The starting design is an antibody Fv that sits against a bacterial protein-tyrosine-phosphatase, covering an acidic loop and the helix that follows it. All structures and effects on binding described here are computed predictions, not laboratory measurements.

Target: MHLLFLCSQNKRRSLTAEKLFDGQNGHQARSAGTENNARIKLTPGLVGWADIIFCMEKKHVRRLKEKYSDIIADKTVICLNIPDDYSYMDDDLCELFESVVPEYL

Starting design: VH: EVQLVQSGAEVKKPGASVKVSCKASGYTFTYYRIHWVRQAPGQGLEWIGGIFPLVGTAIYRRKFQGRVTMTADTSTSTVYMELSSLRSEDTAVYYCARLQKNGSHYWGQGTLVTVSS VL: DVQVTQSPSSLSASVGDRVTITCRSSQSVTEDDGSNSLSWYLHKPGKAPQLLIYEVSNRASGVPDRFSGSGSGTDFTLTISSLQPEDFATYYCMQYKSKPFTFGQGTKVEIK

Predicted complex (target, then binder):
Amino acid sequence: MHLLFLCSQNKRRSLTAEKLFDGQNGHQARSAGTENNARIKLTPGLVGWADIIFCMEKKHVRRLKEKYSDIIADKTVICLNIPDDYSYMDDDLCELFESVVPEYL
Amino acid sequence: EVQLVQSGAEVKKPGASVKVSCKASGYTFTYYRIHWVRQAPGQGLEWIGGIFPLVGTAIYRRKFQGRVTMTADTSTSTVYMELSSLRSEDTAVYYCARLQKNGSHYWGQGTLVTVSS
Amino acid sequence: DVQVTQSPSSLSASVGDRVTITCRSSQSVTEDDGSNSLSWYLHKPGKAPQLLIYEVSNRASGVPDRFSGSGSGTDFTLTISSLQPEDFATYYCMQYKSKPFTFGQGTKVEIK
Repeated sequence: MHLLFLCSQNKRRSLTAEKLFDGQNGHQARSAGTENNARIKLTPGLVGWADIIFCMEKKHVRRLKEKYSDIIADKTVICLNIPDDYSYMDDDLCELFESVVPEYL
Repeated sequence: EVQLVQSGAEVKKPGASVKVSCKASGYTFTYYRIHWVRQAPGQGLEWIGGIFPLVGTAIYRRKFQGRVTMTADTSTSTVYMELSSLRSEDTAVYYCARLQKNGSHYWGQGTLVTVSS
Repeated sequence: DVQVTQSPSSLSASVGDRVTITCRSSQSVTEDDGSNSLSWYLHKPGKAPQLLIYEVSNRASGVPDRFSGSGSGTDFTLTISSLQPEDFATYYCMQYKSKPFTFGQGTKVEIK
């Protein structure tokens, strides 16, 4: 499956998830940010590429729906409710992702 | 708001065990490790260990390995720290804390454990 | 394990003095994203530790700007630019990069 992970800036949470899941169990993972100054800004191409979209917070789901409602109409969108409380590749964050993400795959 | 509320003071004899509770509220309990830190009278702060409630795994400082057990009850959003084979030097205030790398740090009010004969 | 050594163990100062406390870690506290996981705490008897500084130099919410932190690598400094009567406390640095998290032994600041 094609997995897309979203947070605001794409520097910590979503980038960590991409690193953990890309190339695992036949999945491909990418990540992006919802904000204009994100490391990688979300695009219609990335939204279209995804089978499942994982948002870290409800505000990311809201931004996704505001801009891409037609593209995501038949896609699975999951909110993980993971606040911006972790550093990139934090071992606690990795443990959290590895515990919750597979439940949706 | 994030809150960590601990159980009350304990008085124990040497050789006994003590179990201190820490009830969390205001956040997704299972998503964050809870740490335990103590301060003996006239001493500095000392990290004991931490438990990740989602998985139930704990990491302990080596000097406490074999005497400390940390558990979590997700149905009550409560972590427990049990310290066994108590000695007089275990007399301390015990704190639970949520300590995130981005500076989101929250502390319980502390629990005095007194070990005396 | 990362050892954290703090200096001095105590000091006496007058209101208005500049106070400097140093902290040295036995290993780097730098995270993969380049941030440094070193904090400073204020601790008064009967109270939980109060976070002053996180990631070396960031003041926690509500902390007065007379408190500042600096440093890199393994050497870190807490500075109180103009000591106030309420700053009488014991100060701790803590590394929180790797478990076990470790504290300096503390610096007791006494007001003359």

Binder residues are marked HC (heavy chain) or LC (light chain) and numbered sequentially along each chain. In CDR-H1, HC Tyr31 lies against target Ile82 and Leu96, while HC Arg33 forms salt bridges with target Asp92 and Glu95. CDR-H2 rests on the helix, and CDR-H3 gathers around target Asp85. LC Asp33 meets target Tyr88, and LC Lys99 pairs with target Asp91 and Asp92. Each variant is made from the baseline, the best design so far.

## Variant 1: HC 100 and LC 34

HC p.Gln100Arg with LC p.Gly34Leu is predicted to weaken binding greatly. HC Gln100 hydrogen-bonds to the backbone of target Asp85, whereas LC Gly34 has no consistent contact. The variant cannot be placed reliably on the target, so its contacts offer no explanation and neither mutation can be singled out. Both are dropped.

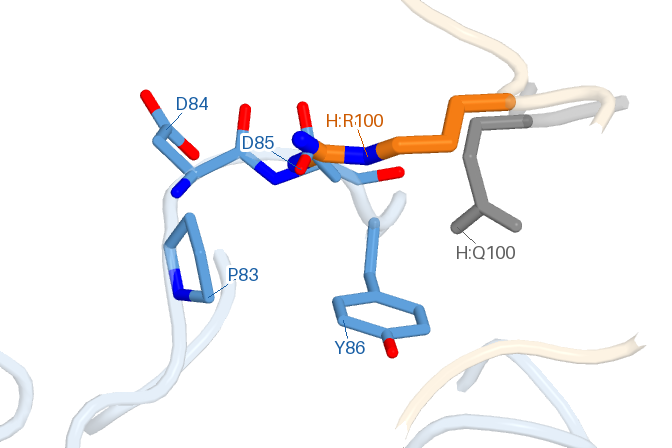
HC p.Gln100Arg is overlaid on the starting pose near target Pro83 to Tyr86, with the old side chain gray, the new one orange and target residues blue. Throughout, dashed lines are the polar contacts of just the one model drawn; the text follows the consensus of the predictions, so the two can differ.

## Variant 2: HC 33

HC p.Arg33Glu gives a poorer predicted binder and is discarded. The salt bridges to target Asp92 and Glu95 disappear, and a negative charge now sits beside Asp92, which probably repels it. HC Tyr31 and HC Thr57 also each lose a hydrogen bond.

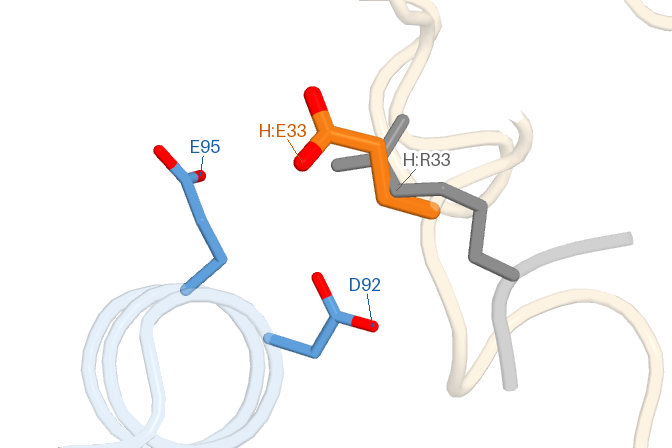
HC p.Arg33Glu is shown with target Asp92 and Glu95.

## Variant 3: HC 31

HC p.Tyr31His is predicted to be tolerated, leaving the baseline unchanged. Histidine keeps the packing against target Ile82 and Leu96 and the main-chain hydrogen bond to target Tyr86. It lacks tyrosine's hydrogen bond to the backbone of target Leu80, which therefore seems dispensable.

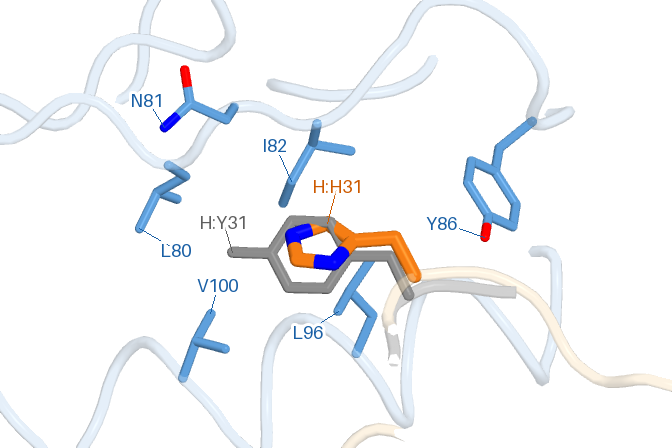
HC p.Tyr31His is shown among target Leu80, Ile82, Tyr86 and Leu96.

## Variant 4: HC 32 and HC 54

HC p.Tyr32Phe with HC p.Leu54Tyr comes out level in the prediction and is not retained. Without a hydroxyl, HC Phe32 loses the hydrogen bond to target Asp85 but still lies against the loop. HC Tyr54 reaches beyond target Ser99 to Leu96 and Val100 and hydrogen-bonds to Glu103. A loss and a gain may cancel, or both may matter little.

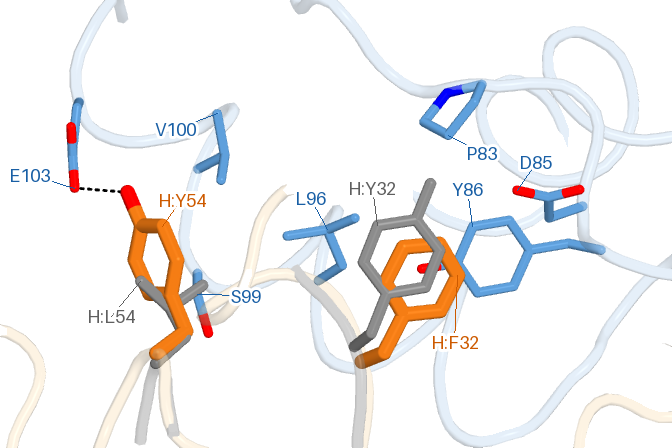
HC p.Tyr32Phe and HC p.Leu54Tyr appear with target Asp85, Tyr86, Leu96, Ser99 and Glu103.

## Variant 5: HC 55

HC p.Val55Lys is expected to enhance affinity and enters the baseline. Valine only grazes target Glu95 and Ser99, whereas lysine settles against Ser99. Elsewhere, LC Asp32 gains contact with target Tyr88. The lysine forms no salt bridge, so a polar side chain may simply suit this part of the helix better.

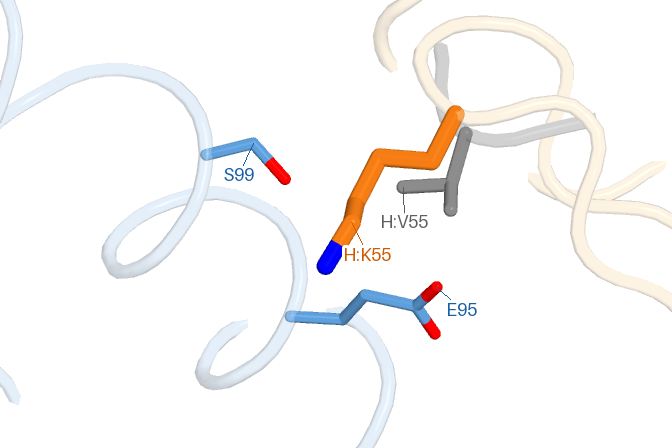
HC p.Val55Lys is shown beside target Glu95 and Ser99.

## Variant 6: HC 52 and LC 35

HC p.Phe52Leu with LC p.Ser35Ile comes out ahead in the prediction, and both are carried forward. Leucine preserves the ring's contacts with target Glu95 and Leu96, suggesting that aromaticity is unnecessary here. LC Ile35 brushes target Arg12, where serine has no stable partner, and CDR-H1 packing shifts a little. These modest changes do not clearly explain the gain or assign it to either mutation.

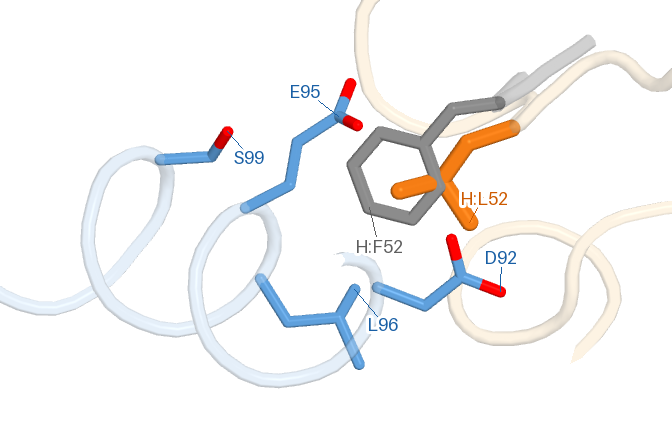
HC p.Phe52Leu appears with target Asp92, Glu95, Leu96 and Ser99.

## Variant 7: LC 33

LC p.Asp33Pro is predicted to be damaging, so aspartate stays. Packing against target Tyr88 dwindles to a glancing contact. Proline also removes a negative charge and restricts the loop's backbone, and either could contribute.

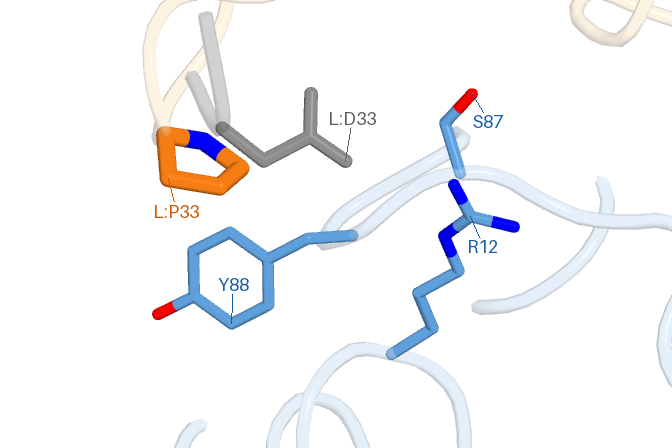
LC p.Asp33Pro is shown with target Arg12, Ser87 and Tyr88.

## Variant 8: LC 32 and LC 99

Combining LC p.Asp32Trp and LC p.Lys99Arg is expected to reduce affinity, and neither is kept. Tryptophan meets target Tyr88 as aspartate does, finding no new partner for its bulk. Arginine keeps the salt bridge to target Asp92 but loses that to Asp91. The cost could lie at either position.

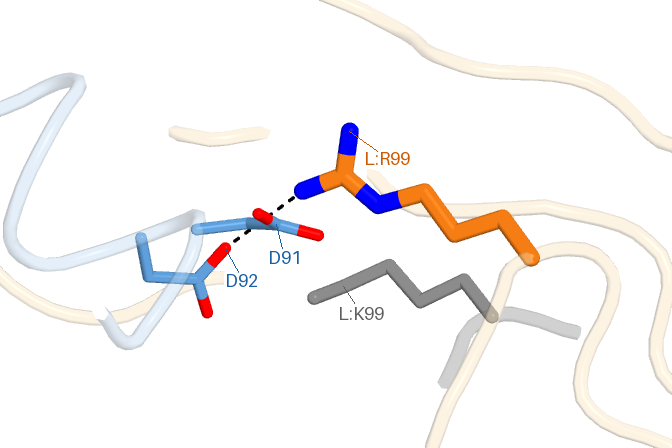
LC p.Lys99Arg appears beside target Asp91 and Asp92.

## Variant 9: HC 55 and LC 99

HC p.Lys55Val with LC p.Lys99Tyr comes out behind in the prediction, and the baseline stands. Valine undoes the mutation of variant 5 and loosens the contact with target Ser99. Tyrosine replaces the salt bridges to target Asp91 and Asp92 with a hydrogen bond to Asp92. Losing that charge plausibly hurts, although the reversion alone might account for the result.

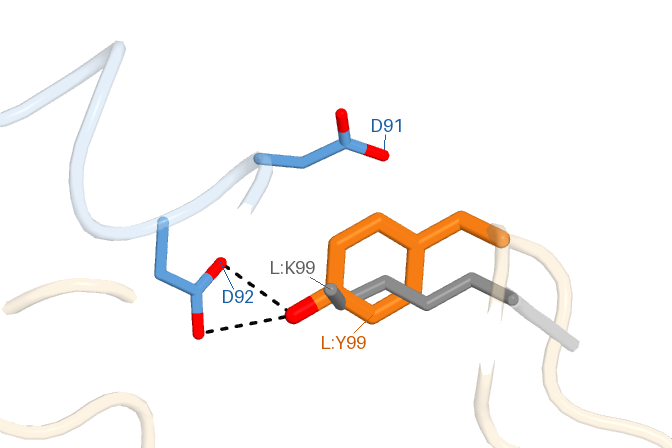
LC p.Lys99Tyr is shown with target Asp91 and Asp92.

## Variant 10: HC 33 and HC 104

HC p.Arg33Lys with HC p.Ser104Met is a far poorer predicted binder and is set aside. In the baseline, HC Arg33 bridges target Asp92 and Glu95, and HC Ser104 just reaches target Asp85. No dependable binding pose emerges for the variant. Lysine may be unable to replace arginine's broad guanidinium group, or methionine may crowd CDR-H3, but the cause is unresolved.

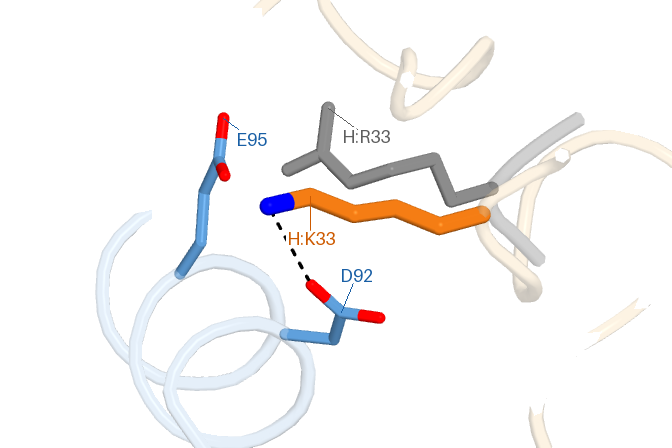
HC p.Arg33Lys appears with target Asp92 and Glu95.

## Variant 11: HC 100

HC p.Gln100Val is predicted to strengthen binding and joins the baseline. Valine gives up glutamine's hydrogen bond to the backbone of target Asp85 and rests against that residue instead. Nearby, HC Asn102 gains a backbone-to-backbone hydrogen bond with target Asp85 and contact with Tyr86. A compact, branched side chain may help CDR-H3 settle against the target loop, so that the benefit arrives through a neighbour.

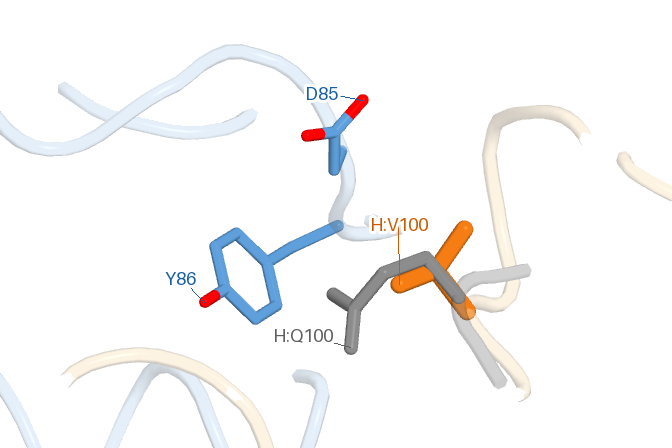
HC p.Gln100Val is shown beside target Asp85 and Tyr86.

## Variant 12: HC 32 and LC 35

HC p.Tyr32Leu with LC p.Ile35Arg is expected to reduce affinity sharply, and both are dropped. Leucine loses the hydrogen bond to target Asp85 and the contact with Pro83. LC Ile35 by now lies against target Arg12 and Ser87; arginine there adds hydrogen bonds to target Ser87 and the Tyr86 backbone but brings its positive charge close to Arg12. Repulsion, loss of the ring, or both may outweigh the new bonds.

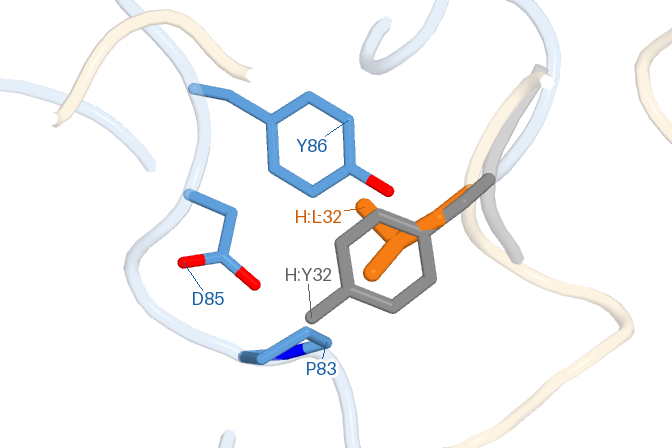
HC p.Tyr32Leu appears with target Pro83, Asp85 and Tyr86.

## Variant 13: HC 28

HC p.Thr28Ile leaves predicted binding about the same and is not adopted. Threonine has no persistent contact, and isoleucine only skims target Asn81, as befits a peripheral position. HC Lys101 loses contact with target Asp90 at no evident cost.

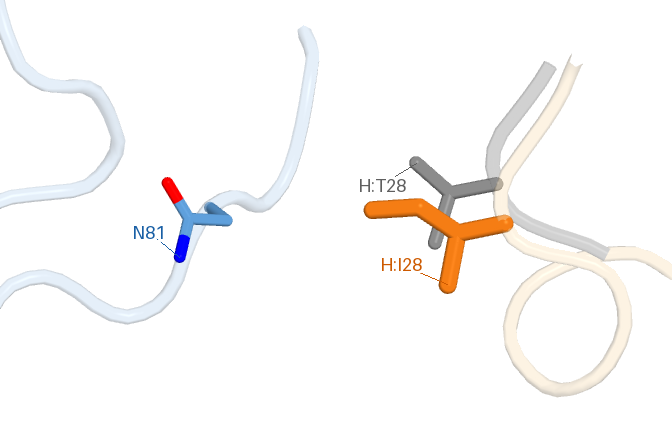
HC p.Thr28Ile is shown near target Asn81.

## Variant 14: HC 102

HC p.Asn102His is predicted to be neutral, so asparagine remains. Histidine keeps the main-chain bond with target Asp85 and trades a hydrogen bond to the Asp84 backbone for bonds to target Arg12 and Ser87. HC Lys101 gains a salt bridge to target Asp90, but LC Asp33 loses one that it now makes with target Arg12. These exchanges appear to balance.

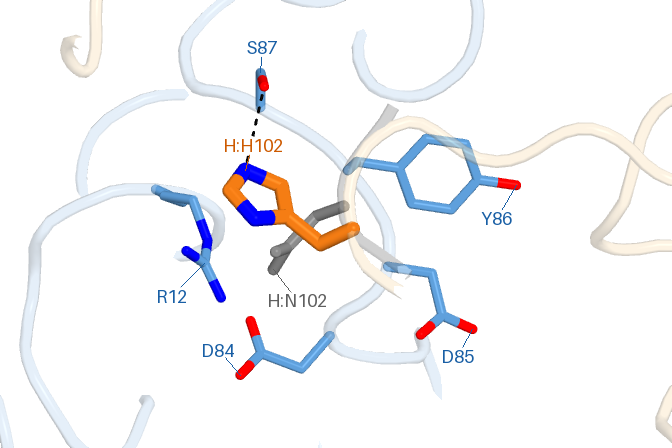
HC p.Asn102His appears with target Arg12 and Asp84 to Ser87.

## Variant 15: LC 33

LC p.Asp33Ile is predicted to weaken binding and is discarded. Isoleucine still touches target Tyr88, but cannot make aspartate's salt bridge to target Arg12 or its hydrogen bond to the Tyr88 backbone. Together with the proline result, this suggests that nonpolar contact is a poor substitute for the carboxylate.

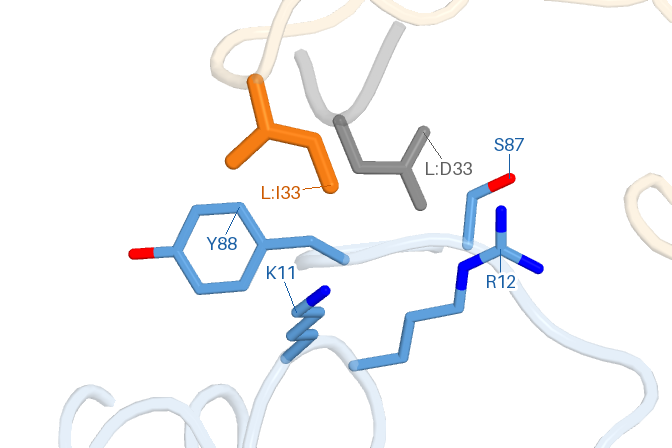
LC p.Asp33Ile is shown with target Lys11, Arg12, Ser87 and Tyr88.

## Variant 16: HC 55

HC p.Lys55Ser comes out even in the prediction, and lysine stays. Serine exchanges packing against target Ser99 for a hydrogen bond to Glu95. Neither length nor positive charge therefore seems essential here.

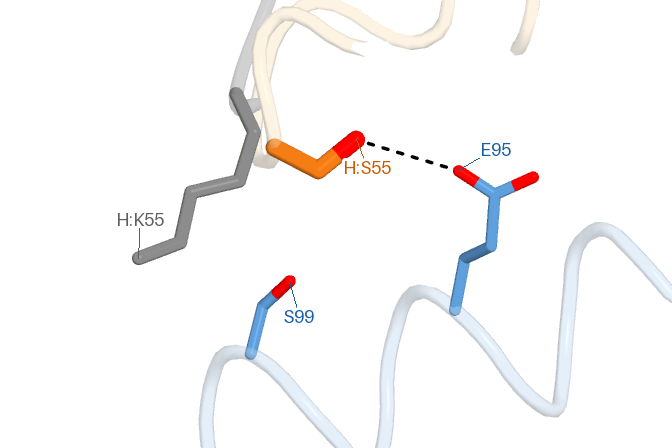
HC p.Lys55Ser appears beside target Glu95 and Ser99.

## Variant 17: HC 55

HC p.Lys55Arg is predicted to be tolerated, with no gain to displace the baseline. Arginine lies against target Ser99 as lysine does. Lysine, serine and arginine are all polar, which may be what sets them apart from valine.

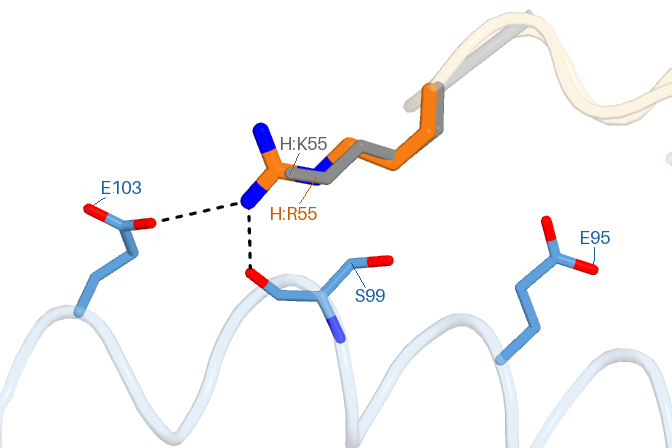
HC p.Lys55Arg is shown with target Glu95, Ser99 and Glu103.

## What this target wants

The best design is variant 11, a far better predicted binder than the start, with a confidently modelled interface. It carries HC p.Phe52Leu, HC p.Val55Lys, HC p.Gln100Val and LC p.Ser35Ile.

Final design: VH: EVQLVQSGAEVKKPGASVKVSCKASGYTFTYYRIHWVRQAPGQGLEWIGGILPLKGTAIYRRKFQGRVTMTADTSTSTVYMELSSLRSEDTAVYYCARLVKNGSHYWGQGTLVTVSS VL: DVQVTQSPSSLSASVGDRVTITCRSSQSVTEDDGINSLSWYLHKPGKAPQLLIYEVSNRASGVPDRFSGSGSGTDFTLTISSLQPEDFATYYCMQYKSKPFTFGQGTKVEIK

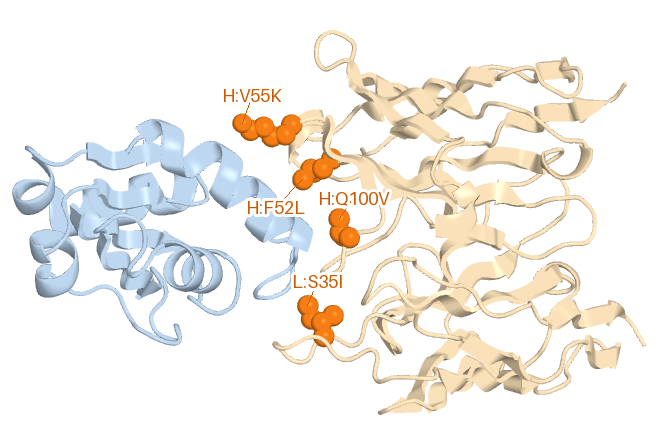
The final complex shows the target in pale blue and the binder in pale orange, with side chains that differ from the start as orange spheres.

The predictions favor charges matched to their local partners: HC Arg33 facing target Asp92 and Glu95, LC Asp33 facing target Arg12 and, less certainly, LC Lys99 facing target Asp92. Along the target loop, they favor a ring at HC 31 and probably HC 32, compact valine at HC 100, and a hydrogen-bonding residue at HC 102. Against the helix, a polar side chain suits HC 55. Leucine at HC 52 and isoleucine at LC 35 are supported only as a pair.

The predictions disfavor an acid at HC 33, proline or isoleucine at LC 33, and valine at HC 55. Arginine at HC 100 or LC 35 and lysine at HC 33 also warrant caution, although each appears only alongside another mutation. Even on this acidic surface, added positive charge or extra hydrogen bonds do not reliably improve predicted binding.